# Tuning a minibinder against a MarR family regulator

The surface this minibinder covered, on a MarR family transcriptional regulator from a Chloroflexota bacterium, mixed greasy and charged chemistry. A helical stretch offered a tryptophan and a methionine among charged side chains, and beside it lay strands and an acidic loop.

The target sequence, possibly a single domain of the protein: MPGQMYDPAIQRAVLEKLARWRQLPEGDLIGMLSPVERLRYRPEALDDLEWDGLIVARDAGDERVVSITEAGEAWLRQRGGIQSEGGGAA

The starting binder, 69 residues long: SGPTAEDFAEYARVVQDRLAERASKAKDKEKAARVIARVDELLRLIFEGGLAARLKYSVEISALINSLQ

Predicted complex (target, then binder):
Amino acid sequence: MPGQMYDPAIQRAVLEKLARWRQLPEGDLIGMLSPVERLRYRPEALDDLEWDGLIVARDAGDERVVSITEAGEAWLRQRGGIQSEGGGAA
Amino acid sequence: SGPTAEDFAEYARVVQDRLAERASKAKDKEKAARVIARVDELLRLIFEGGLAARLKYSVEISALINSLQ
């Protein structure tokens, strides 16, 4: 029970934005989510992603600044979330 | 695989919406005007410089917006 992803759809959406942008302040990240995704977003999603090593969060005063890790990018590749060479999607 | 021009326009709109909300609530309107002008300049530099410029300036933009009280 502890350590399970709380919301995999939000996890994927966050990682997709971070893969595109590399680094985002949390406020910008939330602002880039769709309306449905924003309703589902909870701050714990970032805590879970950081615990799993998929992102790094840095305190920058009033908010966290979030960056994707190589593990986070690999997570997306395994699930087809990022366009890459070698696939038919590019 | 990186951001498109359309993605950069979306980034700028998100930043400007956050800035407008913070500036409307700020007590020091002169400081808010200076922050608005500086963020506008930084967004221009990002559009000209692409992803590398955004990575360089995005934390400064966030800090400027968050400095408004």

At the start, binder residues P3, D7, F8, Y11 and R54 surrounded target W21. Along the binder's first helix, D7 formed a salt bridge with target R20, R18 with target D28 and E63, and R22 with target D62. Its third helix ran past target Q23 and P25 to the acidic loop.

All structures and binding effects here were computed with a model, and none was measured. A script chose the mutations, making each mutant from the best design so far, called the reference.

## 1. P3->W/V15->D/R18->Q

Relative to the reference, P3->W/V15->D/R18->Q was predicted to bind worse. The mutant had no reliable pose, so any explanation is an inference. Glutamine lacks the charge that R18 paired with target D28 and E63, and an aspartate at binder position 15 may have repelled target D28.

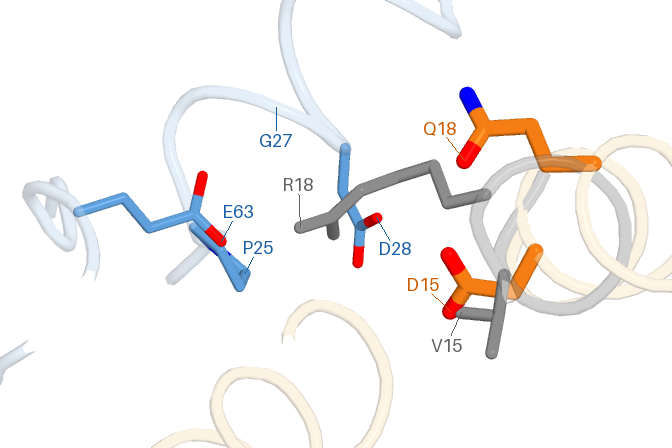
R18->Q and V15->D near target P25, G27, D28 and E63, with old side chains gray, new ones orange and target residues blue. These views use one predicted model apiece and draw its polar contacts as dashes; the text counts only contacts that most of the models share.

## 2. D7->H/F8->Y/R18->M

Given D7->H/F8->Y/R18->M, the mutant was expected to fall short of the reference. Its placement was uncertain, but it gave up the charges that had paired with target R20, D28 and E63, a plausible cost.

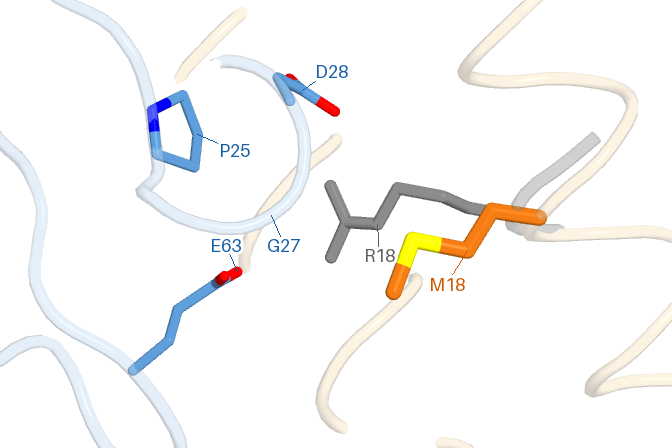
R18->M laid onto the reference pose, near target G27, D28 and E63.

## 3. V15->K/R18->K

Put simply, V15->K/R18->K made the modelled binder stick less tightly. No dependable pose emerged, despite extra positive charge near target D28. Lysine may be a poor substitute for arginine's broad, forked tip, though V15->K could also have been responsible.

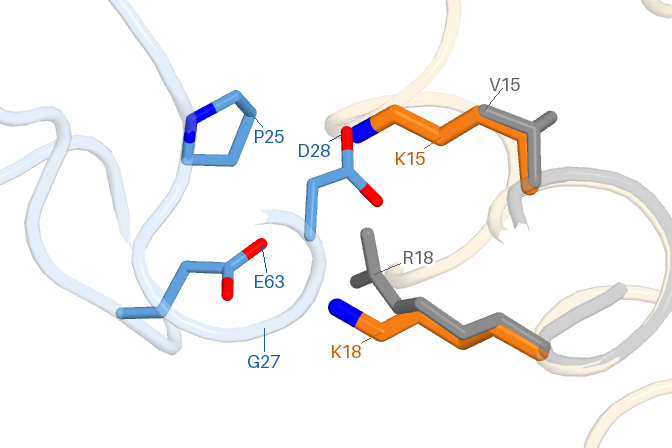
R18->K and V15->K laid onto the reference pose, near target G27, D28 and E63.

## 4. D7->N/V15->I

Compared with the reference, D7->N/V15->I was computed to bind worse. Binder D7 had paired with target R20 and rested against target W21. Asparagine has a similar shape but no charge, which suggests the salt bridge mattered, although the pose was unresolved and V15->I came along too.

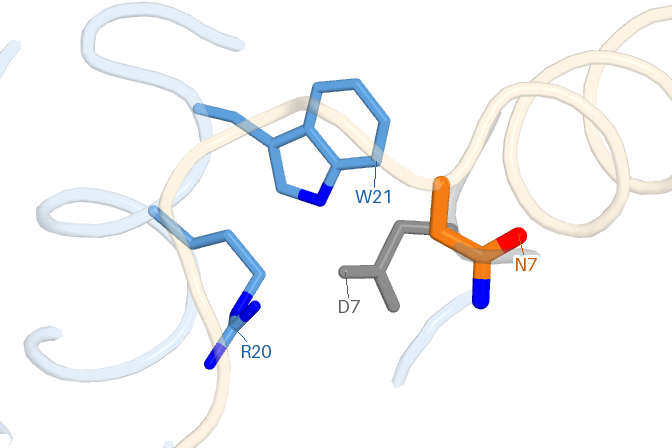
D7->N overlaid on the reference pose, beside target R20 and W21.

## 5. P3->A/R18->Y/S58->A

With P3->A/R18->Y/S58->A, the mutant was expected to trail the reference. It could not be placed with confidence. Binder S58 had only grazed the target, so likelier causes were the loss of R18's charge or of P3's packing against target R20 and W21.

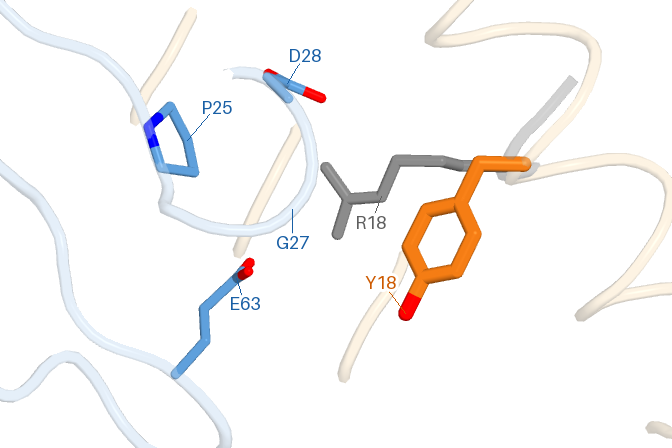
R18->Y overlaid on the reference pose, near target G27, D28 and E63.

## 6. P3->T/F8->I

P3->T/F8->I was predicted to leave the binder sticking about as before. Threonine made no lasting contact, and isoleucine only brushed target W21, while binder V14 gained packing against target M32. The original side chains at these two positions seemed dispensable, but the starting design remained the reference.

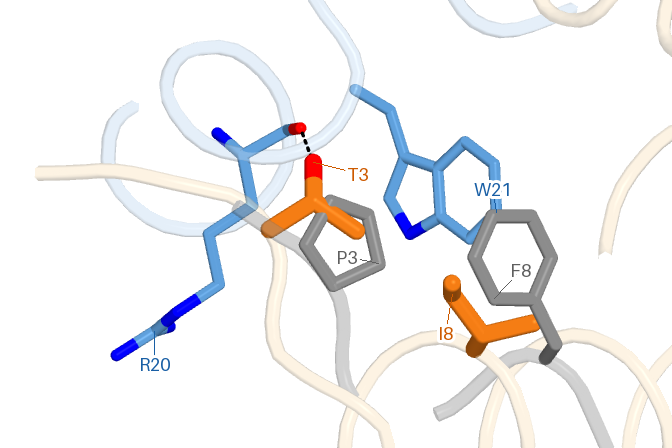
P3->T and F8->I beside target R20 and W21.

## 7. P3->I/F47->M

Relative to the reference, P3->I/F47->M was predicted to bind far better, and both mutations were carried forward. Binder I3, in the opening loop, lay against target W21, where proline had touched both R20 and W21. Position 47, in the binder's second helix, had no stable target contact before or after. Binder V14 gained target M32, and binder F8 lost target W21. These contacts do not explain so large a gain, especially as the M32 contact had also appeared in mutant 6.

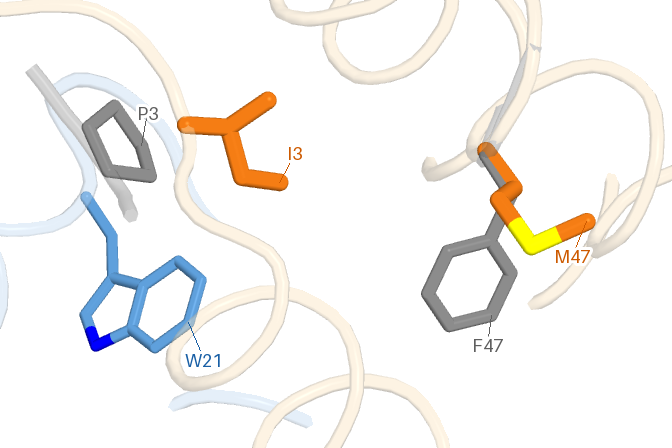
P3->I and F47->M with target W21, the old binder laid onto the new pose.

## 8. R54->L/A63->Y

Given R54->L/A63->Y, binding was expected to fall short of the new reference. Leucine still packed against target W21 but lost arginine's hydrogen bond to that residue's backbone, a plausible reason for the drop. The tyrosine merely skimmed target D62. Gains elsewhere, including a salt bridge from binder R18 to target E63, did not compensate.

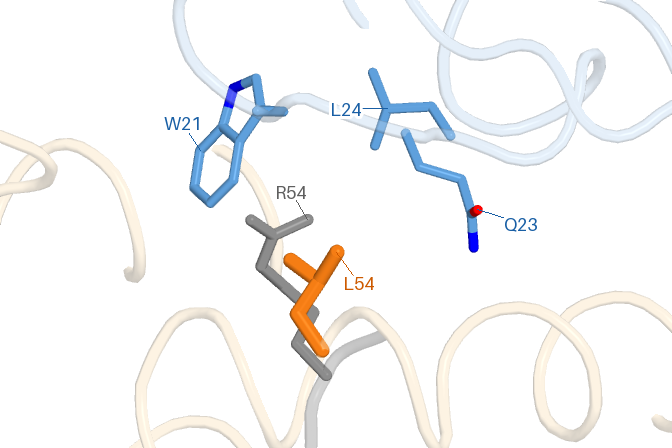
R54->L beside target W21, Q23 and L24.

## 9. R18->N/S58->R/S62->T

In short, R18->N/S58->R/S62->T made the predicted grip far weaker. There was no trustworthy pose to inspect. Short, neutral asparagine could not replace the salt bridge to target D28, and the larger residues in the binder's third helix may have crowded target P25.

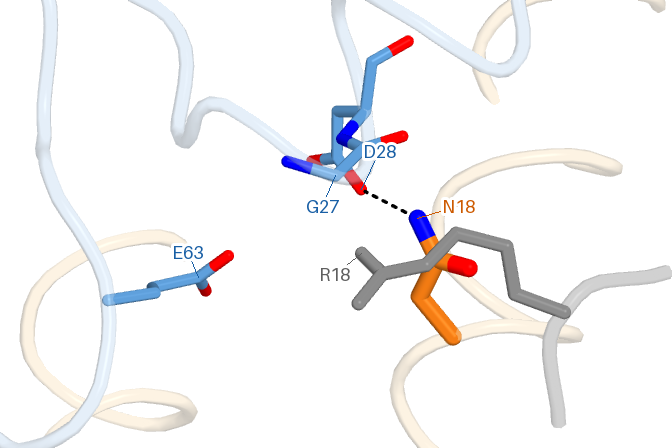
R18->N near target G27, D28 and E63.

## 10. E10->I/V14->T/L55->T

Against the reference, E10->I/V14->T/L55->T was modelled as binding worse. Binder position 10 traded a salt bridge with target R20 for packing on target M32. T14 hydrogen-bonded to the backbone of target G31 but lost valine's contacts with target D28 and M32. T55 still touched target Q23, without the earlier backbone hydrogen bond, and binder R54 lost its bond to target W21. The new contacts apparently did not repay the old.

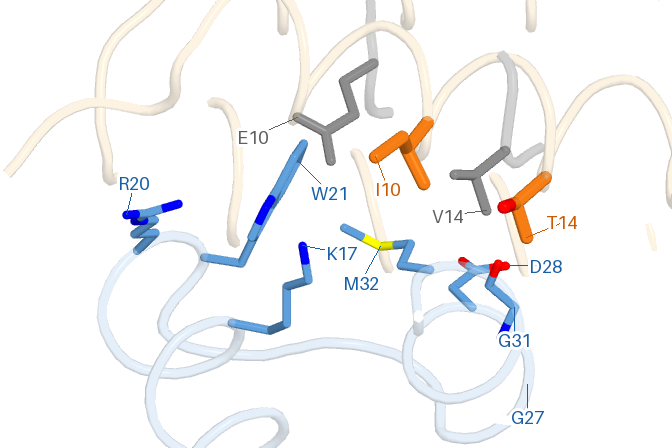
V14->T and E10->I near target R20, D28, G31 and M32.

## 11. R18->K/V59->Y

With R18->K/V59->Y, the mutant was expected to fall far short of the reference. Its position on the target was unclear. Binder V59 had sat against target V65, where tyrosine may have been too bulky, but lysine at binder position 18 had also featured in an earlier loss.

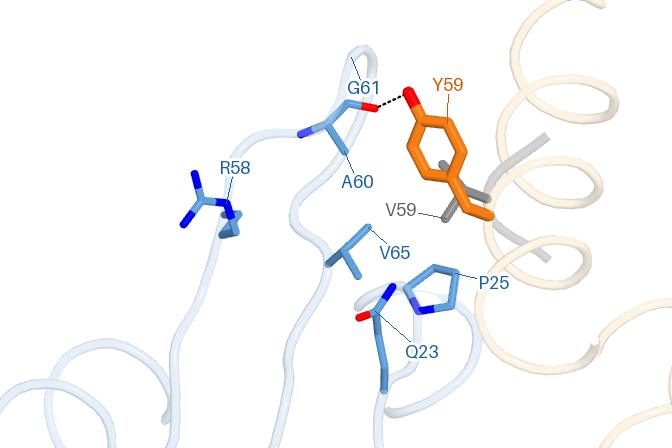
V59->Y near target Q23, P25, R58, A60 and V65.

## 12. E10->S/R18->Q

Put simply, E10->S/R18->Q made the modelled binder stick far less tightly. No convincing pose was found. Both mutations neutralized salt-bridging residues in the first helix, the partners of target R20 and D28, which suggests that complementary charges helped position this helix.

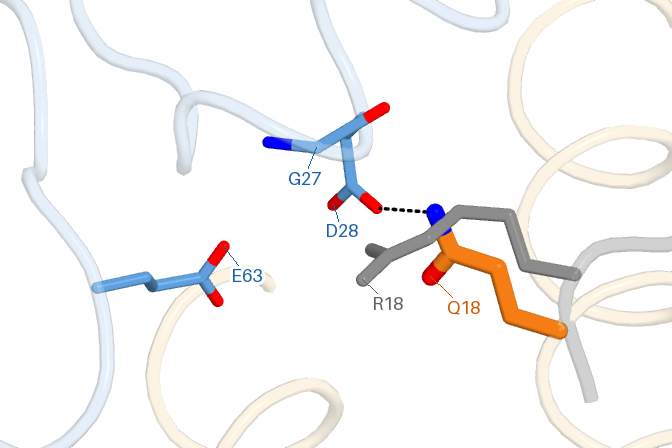
R18->Q near target G27, D28 and E63.

## 13. Y11->K/A52->E/R54->H

Relative to the reference, Y11->K/A52->E/R54->H was predicted to bind better, and all three mutations were kept. Binder K11 preserved tyrosine's packing against target W21 and M32 and added a salt bridge to target D28. Lysine suits such a spot, with a greasy stem and a charged tip.

Binder H54 lay against target W21 and hydrogen-bonded to the backbone of target W21 and Q23, while E52 made no persistent contact. Binder F8 and L51 also gained packing on W21, and R18 bridged to target E63, though L55 lost its packing on target Q23. No single mutation can take the credit.

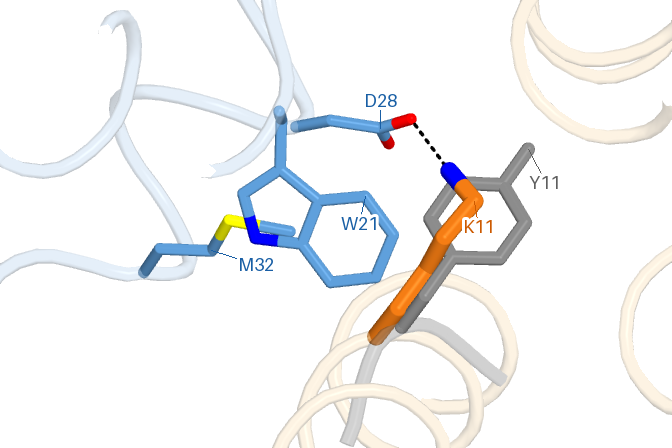
Y11->K among target W21, D28 and M32.

## 14. K11->R/H54->F

Given K11->R/H54->F, the mutant was expected to lag far behind the new reference. Its pose was too uncertain to read. Phenylalanine cannot make histidine's hydrogen bonds to the target backbone, and arginine may have fitted poorly between target W21, D28 and M32.

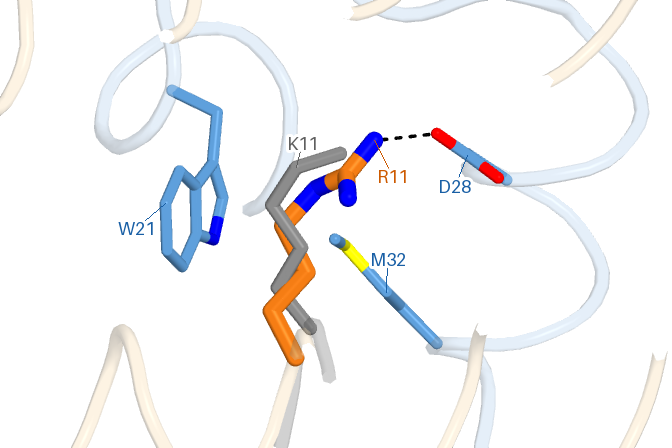
K11->R among target W21, D28 and M32.

## 15. S62->Y/N66->S

S62->Y/N66->S loosened the binder's predicted hold. Tyrosine packed on target P25, A60 and E63 and hydrogen-bonded to the backbone around the acidic loop. However, the shorter S66 lost asparagine's hydrogen bond to target E63 and hardly reached target D62, and binder V59 came away from target V65. Those losses may have outweighed the tyrosine's broader reach.

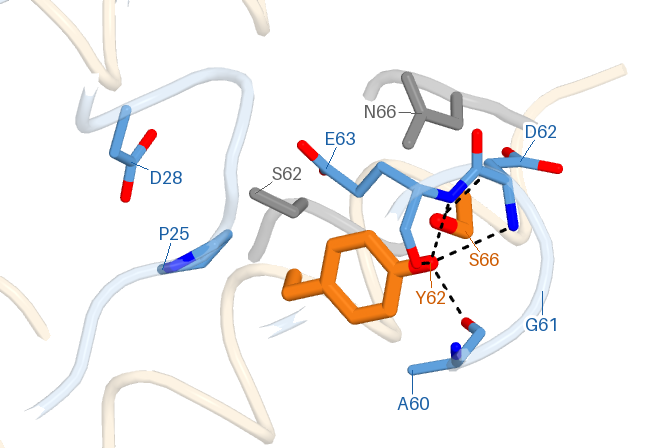
S62->Y and N66->S near target P25, A60, D62 and E63.

## 16. I3->P/F8->L

Compared with the reference, I3->P/F8->L was computed to bind better, and it became the reference. Both binder positions packed against target W21 before and after, so the contacts leave the gain unexplained. Leucine may have fitted the ring more comfortably, but its effect was not separated from the return of proline.

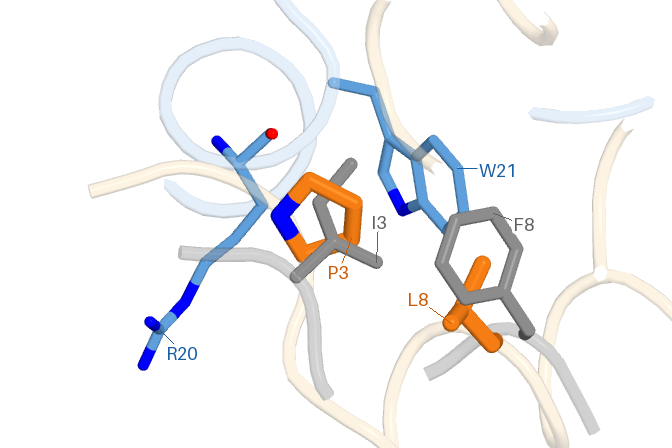
I3->P and F8->L beside target R20 and W21.

## 17. K11->Y/V59->W

With K11->Y/V59->W, binding was expected to fall far below the reference. Tyrosine touched target W21, D28 and M32 but could not keep the salt bridge, and tryptophan rested on target A60 instead of V65. Binder E10 also lost a salt bridge with target K17 and its packing on target M32. The missing charge, the added bulk or both could have been responsible.

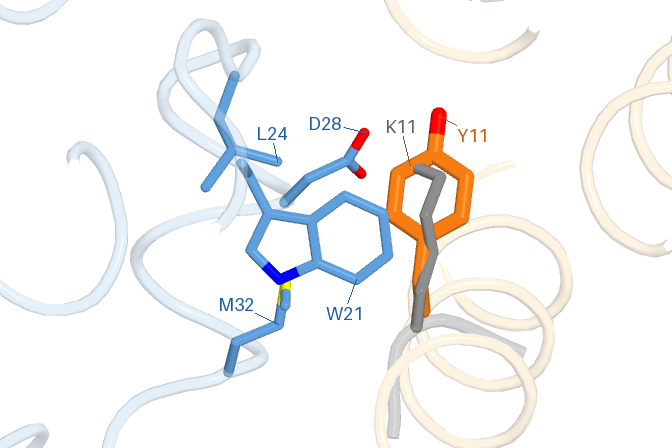
K11->Y among target W21, L24, D28 and M32.

## What this target wants from a binder

The best design was mutant 16: SGPTAEDLAEKARVVQDRLAERASKAKDKEKAARVIARVDELLRLIMEGGLEAHLKYSVEISALINSLQ

It differed from the start by F8->L/Y11->K/F47->M/A52->E/R54->H and was predicted to bind far better, with a confidently modelled interface.

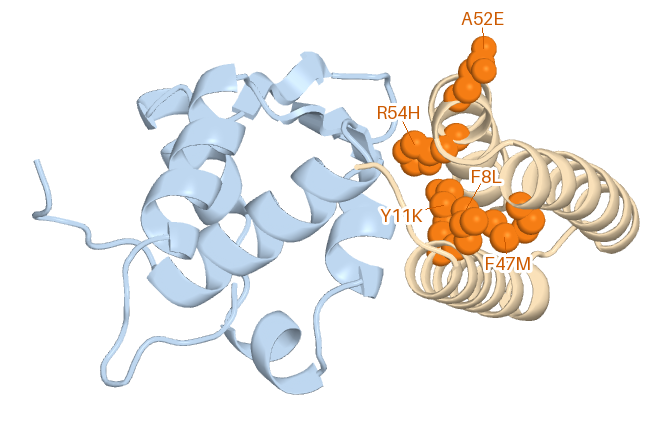
The final complex, with the target pale blue, the binder pale orange and side chains that differ from the start as orange spheres.

The predictions favored enclosing target W21, here with binder P3, D7, L8, K11, L51 and H54. Positions 3 and 8 tolerated several side chains. Position 54 did best with one that could both pack and hydrogen-bond to the target backbone.

They also favored matched charges along the binder's first helix: acidic D7 and E10 facing target R20 and K17, and basic K11 and R18 facing target D28, with hydrophobic V14 against target G31 and M32. Every mutant that replaced R18 fared worse, even with lysine, although each carried other mutations. On the third helix, the favored residues were compact: V59 against target V65, and polar S62 and N66 bonding to target E63. Binder M47 and E52 arrived with improvements but had no evident interface role.

The predictions argued against neutralizing the first helix's salt bridges, putting a purely hydrophobic residue at binder position 54, or adding large aromatics at binder positions 59 and 62, with the caution that all of these were tested only in combination with other mutations.